The target is an Ig-like SoxY domain-containing protein. Its site is a patch of beta strands and adjoining loops, where aliphatic and aromatic side chains mingle with polar groups and exposed backbone.

Target sequence: MQTRRQNMKQTVALVGALASTGLLPLPARAFNKKAFEAKSVLDAAKAFGGDTLVESKEVTIQGPDIAENGAVVPLGAATTAAGVKHMLILVEKNPNVLVAMFNVSDAVVPNFATRAKMGQSSDVYALAVMNDGRALFAKKEVKVTLGGCGG

Starting binder, a 126-residue nanobody (VHH): QVQLVESGGGLVQAGGSLRLSCAASGNISDFNIVGWYRQTPGSQRELVATIIIDKRYYAGNTNYVDSVKGRFTISGDNAKNTVYLQMSSLKPEDTAVYYCNLALVLDPGGQQYNYWGQGTQVTVSS

Numbering runs sequentially along each chain and follows no antibody scheme. Every structure here is a model, and every outcome is a prediction drawn from such models rather than a measurement. Each mutant makes one swap in the incumbent, the best binder so far, and is judged against it.

For the Q112→M mutant, in CDR3, the predicted strength of binding shrinks. The binder's glutamine rests against target F102 and F112 and hydrogen-bonds to the backbone of target A113. Methionine could suit the aromatic rings but lacks the amide, so the loss of that bond is a plausible cause. The mutant yields no reliable pose in which to check.

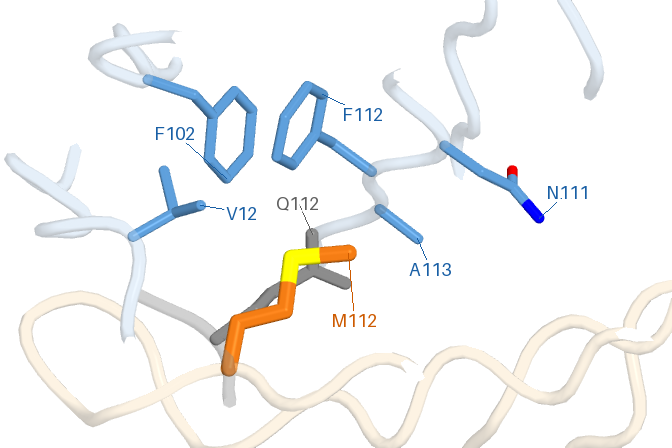
Q112→M near target F102, F112 and A113, with the old side chain gray, the new one orange and target residues blue. Dashes in these pictures mark polar contacts in a single prediction; the text counts only contacts that most of the models share.

With D54→T, in CDR2, the binder may well bind the target less avidly, according to the prediction. The aspartate forms a salt bridge with target R115. Threonine's placement is uncertain, but a neutral side chain cannot supply that charge pairing.

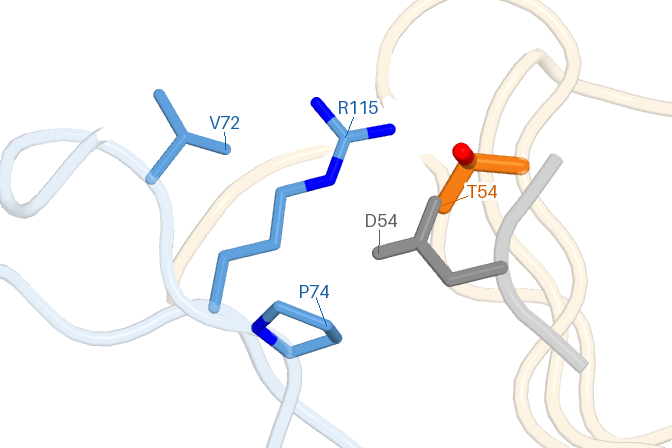
D54→T with target V72, P74 and R115.

The D30→E swap in CDR1 lowers predicted affinity relative to the incumbent. This aspartate also pairs with target R115. Glutamate keeps the charge and adds a methylene, so reach or flexibility may matter, though the modeled complex is too uncertain to say.

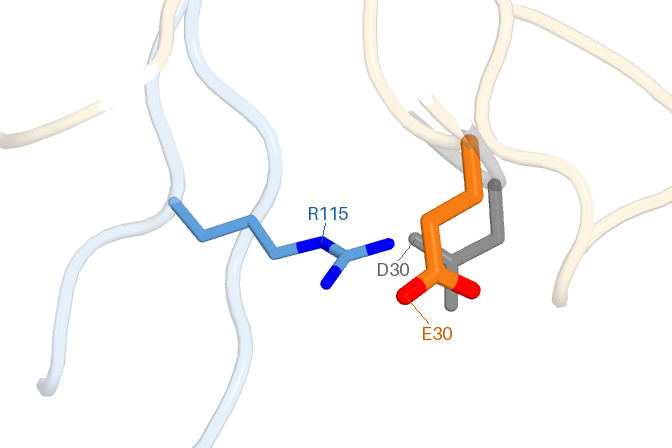
D30→E with target R115.

It would seem that I33→S, also in CDR1, leaves computed affinity higher. Isoleucine lies against target N111 and A113, whereas serine hydrogen-bonds to N111, and a small hydroxyl appears to suit this polar neighbor better. The binder also repositions. In CDR3, N101 gains a hydrogen bond to target N111, A103 settles against the same residue, and N114 meets target P110, while framework Y37 leaves target V109. This mutant becomes the incumbent.

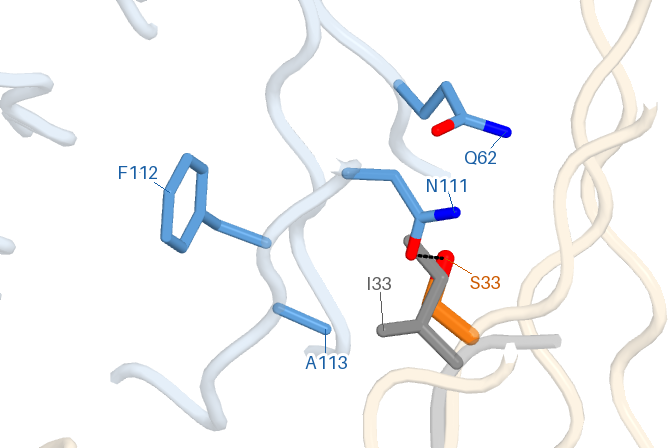
I33→S with target Q62, N111, F112 and A113.

For the T50→Y mutant, in CDR2, the predicted strength of binding shrinks sharply. Threonine hydrogen-bonds to target Q62 through both its side chain and its backbone. Tyrosine carries its hydroxyl much farther out on a bulky ring, which probably disrupts this close pairing, although no trustworthy pose emerges.

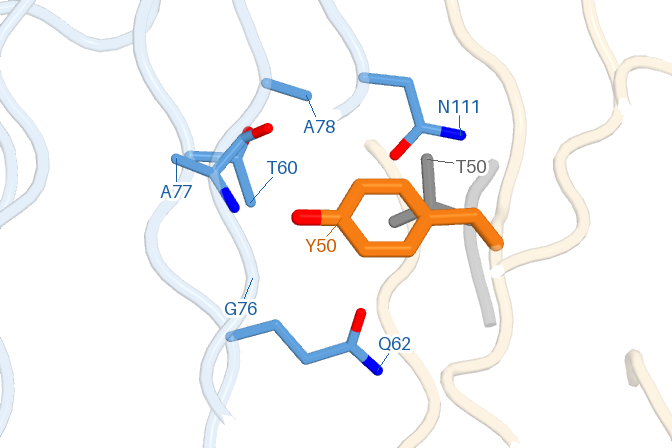
T50→Y with target T60, Q62, G76 and N111.

With G109→E, in CDR3, the binder is expected to hold the target less tightly. The glycine has no lasting contact with the target, and the mutant cannot be placed with confidence, so contacts offer no explanation. Glycine can adopt backbone angles that other residues resist, and the loop may depend on this.

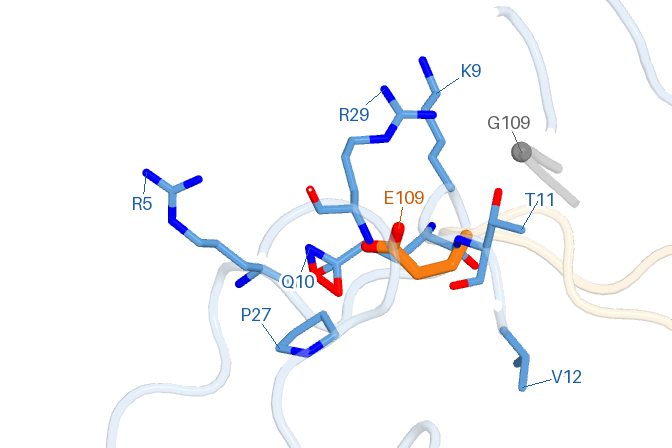
G109→E, laid onto the earlier design's pose, with target R5, K9, V12 and R29.

Swapping I52→F in CDR2 drops predicted affinity far below the incumbent's. Isoleucine nestles among target Q62, P74 and L75. Phenylalanine is also hydrophobic, but its rigid ring may be too large for the space, and the model finds no convincing fit.

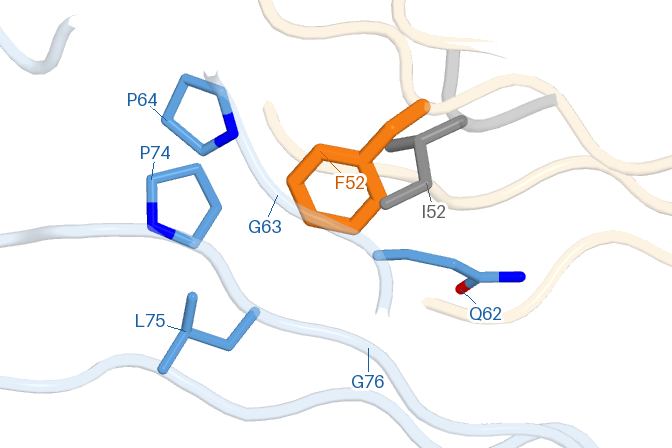
I52→F with target Q62, P74, L75 and G76.

It would seem that I52→L leaves modeled affinity higher. Leucine touches the same target Q62, P74 and L75, with the same volume as isoleucine but a branch farther from the backbone. The pose adjusts: binder S33 adds a backbone hydrogen bond to target N111, binder Y58 reaches target P64, and binder A103 meets target F112, while binder N101 gives up a hydrogen bond to N111. Read alongside phenylalanine, this suggests a spot that is sensitive to shape as well as hydrophobicity. L52 joins S33 in the incumbent.

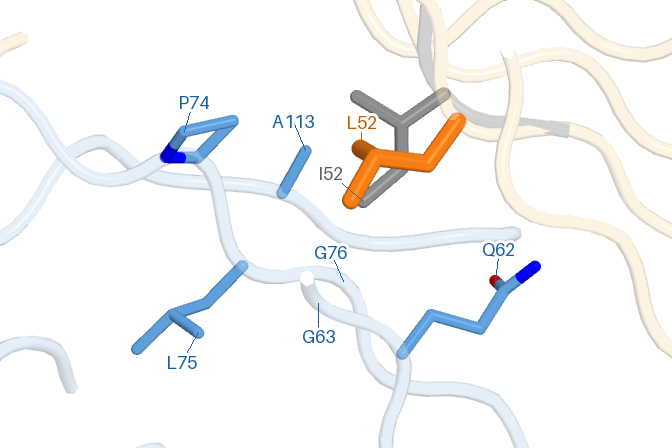
I52→L with target Q62, P74, L75 and G76.

For the S33→I mutant, which restores the original CDR1 residue, the computed strength of binding falls steeply. Serine now bonds to target N111 through both backbone and side chain. Isoleucine removes the hydroxyl and adds bulk, and its complex is poorly defined. The preference for serine therefore holds with either isoleucine or leucine at binder position 52.

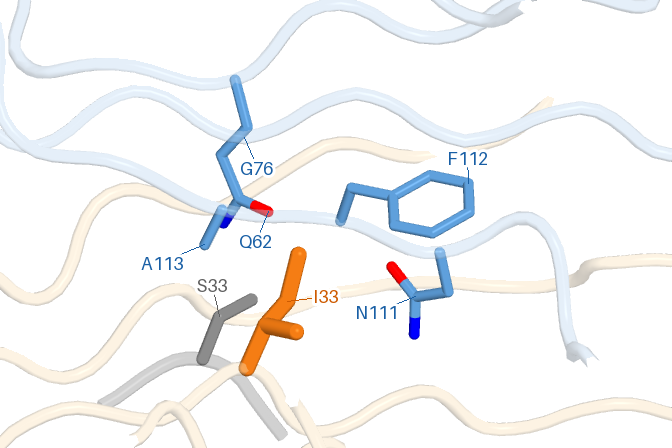
S33→I with target N111, F112 and A113.

With N101→S, in CDR3, the binder is predicted to bind much less avidly. The asparagine hydrogen-bonds to the backbone of target N111. Serine is polar too, but may be too short to span the gap, an inference that the unsettled model cannot confirm.

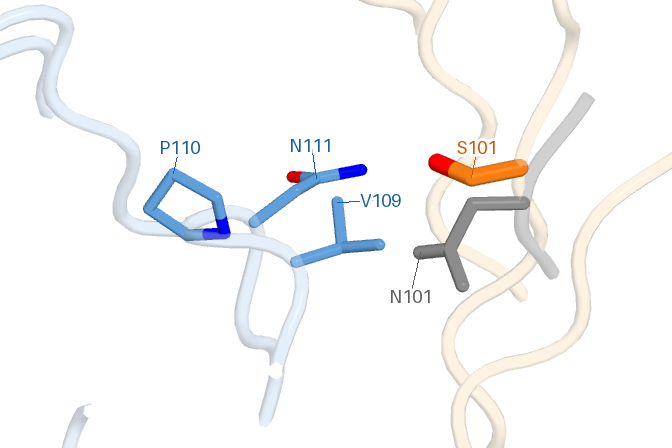
N101→S with target V109, P110 and N111.

The F31→L swap in CDR1 decreases predicted affinity relative to the incumbent. Phenylalanine spreads over target P74, A113, T114 and R115, and leucine retains only T114 and R115. As the binder shifts, its R45 leaves target V108, its S33 loses the backbone bond to target N111, and its N101 trades a bond to that residue's backbone for one to its side chain. Giving up P74, or this wider rearrangement, may account for the cost.

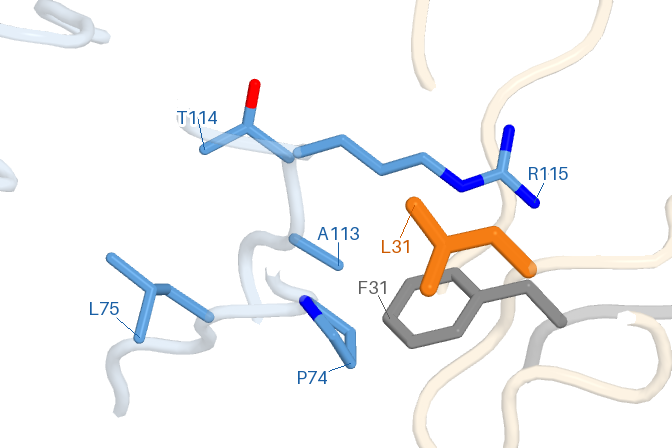
F31→L with target P74, A113, T114 and R115.

It would seem that D54→Y leaves computed affinity lower. By now the CDR2 aspartate touches target P74 as well as pairing with R115. Tyrosine keeps the proline contact but forfeits the salt bridge, echoing the charge loss with threonine. Elsewhere, binder S33 and N114 each lose a hydrogen bond to target N111 and binder A103 leaves target F112, while binder N101 gains a bond to N111.

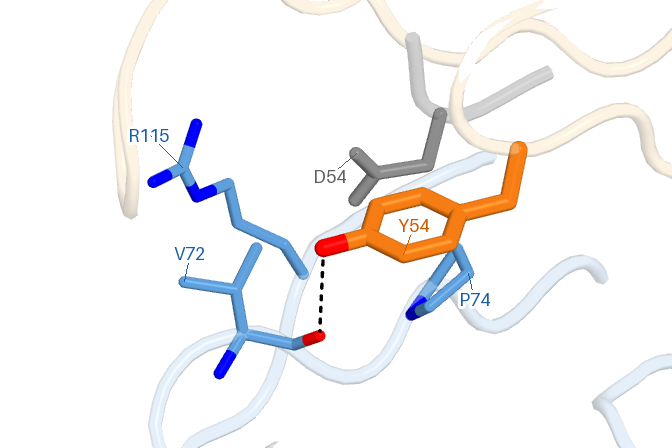
D54→Y with target V72, P74 and R115.

For the G109→S mutant, the predicted strength of binding shrinks. Neither residue steadily touches the target, yet binder S33 and N101 each lose a hydrogen bond to target N111, and binder A103 parts from target F112. Even a small side chain here may reshape CDR3 enough to disturb contacts farther away.

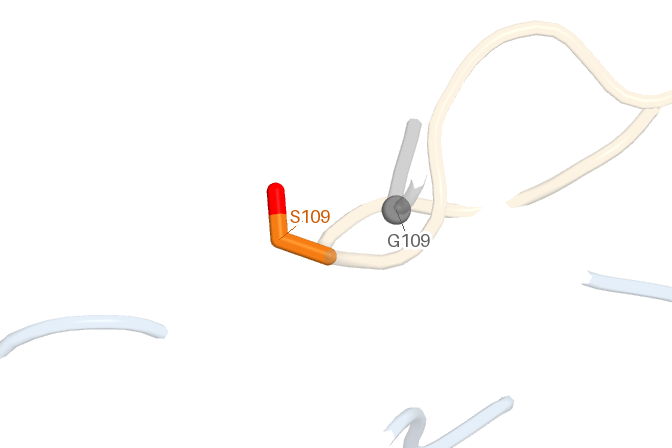
G109→S, with the old binder laid onto the new pose and no target residue close enough to draw.

With D54→N, the binder is expected to bind far less avidly. Asparagine nearly matches the shape of the aspartate that sits against target P74 and R115, but it is uncharged, and the mutant has no dependable pose. Threonine, tyrosine and asparagine together point to the value of negative charge here, though they do not explain why the closest mimic fares so poorly.

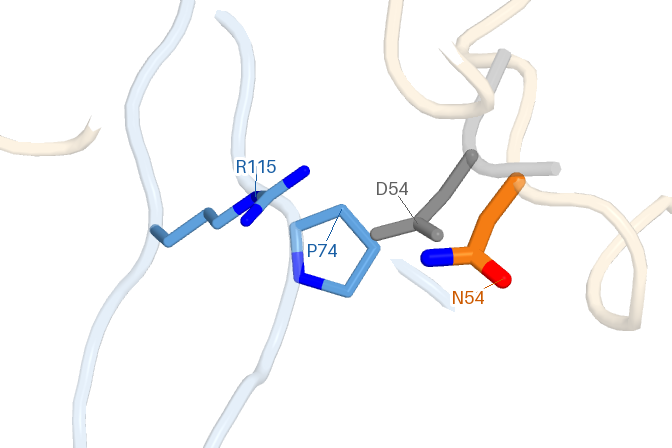
D54→N with target P74 and R115.

Swapping F31→T raises predicted affinity above the incumbent's. Threonine keeps target P74 and R115 while releasing A113 and T114. The binder shifts, bringing its Y37 onto target V108 and its Y57 onto P74, and its N101 gains a backbone hydrogen bond to N111. In exchange, binder S33 loses its backbone bond to N111, and binder Y58 and N63 leave target P64 and Q62, respectively. Leucine also reduces bulk, so size alone is not the explanation. Threonine may help by holding P74 while letting the binder reseat. T31 is carried forward.

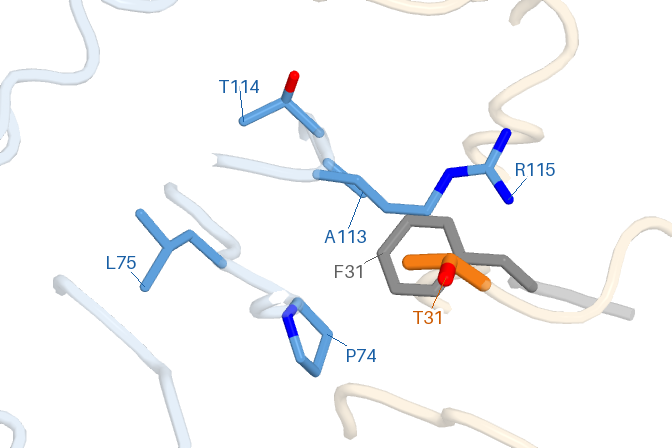
F31→T with target P74, A113, T114 and R115.

It would seem that G109→Q leaves modeled affinity much lower. The CDR3 glycine now just grazes target V99 and T114, and glutamine makes no persistent contact. The pose moves, and binder N101 slips off target P110. These changes hardly explain so large a drop, but glutamate, serine and glutamine all fit the idea that the loop needs glycine's flexibility or compactness.

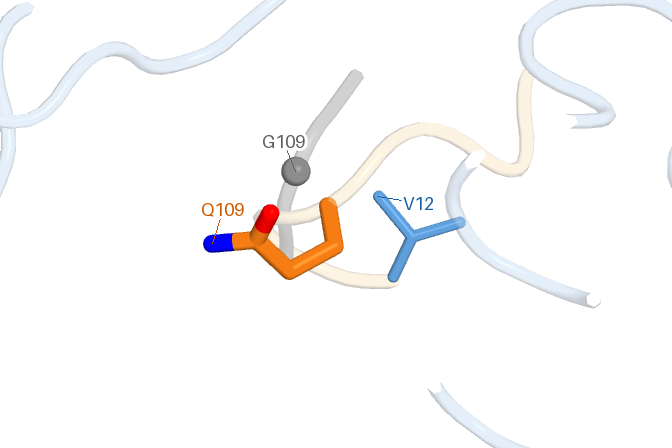
G109→Q with target V12.

The best design overall combines F31→T + I33→S + I52→L. It is predicted to bind far better than the starting nanobody, with moderate confidence in the modeled interface.

Final sequence: QVQLVESGGGLVQAGGSLRLSCAASGNISDTNSVGWYRQTPGSQRELVATILIDKRYYAGNTNYVDSVKGRFTISGDNAKNTVYLQMSSLKPEDTAVYYCNLALVLDPGGQQYNYWGQGTQVTVSS

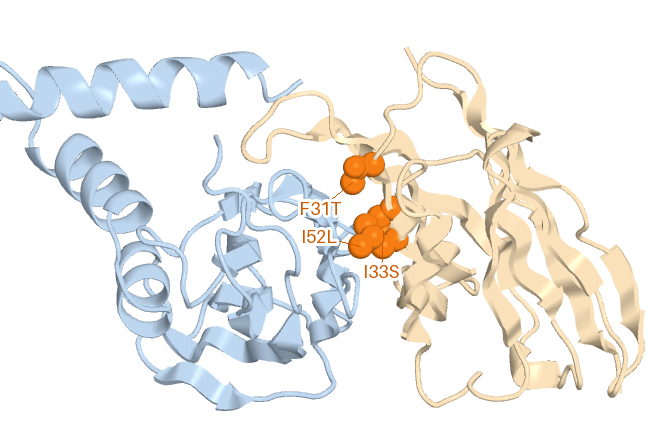
The whole final complex, with the target pale blue, the binder pale orange and the side chains that differ from the start as orange spheres.

Against this target, the predictions favor well-placed polar groups around target N111: a small hydroxyl at binder position 33 and an asparagine at 101, supported by binder Y37 and N114, which bond to the target backbone. On the patch formed by target Q62, P74 and L75, they favor leucine at binder position 52, threonine at 50 to bond with Q62, and threonine at 31 against P74 and R115. Binder Q112 suits the spot where target F102 and F112 adjoin the backbone of A113, offering both packing and an amide.

The predictions also favor keeping aspartate at binder positions 30 and 54, although their salt bridges to target R115 do not appear in the final model, and keeping glycine at 109. They argue against aromatic bulk at binder positions 50 and 52, isoleucine at 33, leucine at 31, a shorter side chain at 101, methionine at 112, a longer acid at 30 and a neutral residue at 54.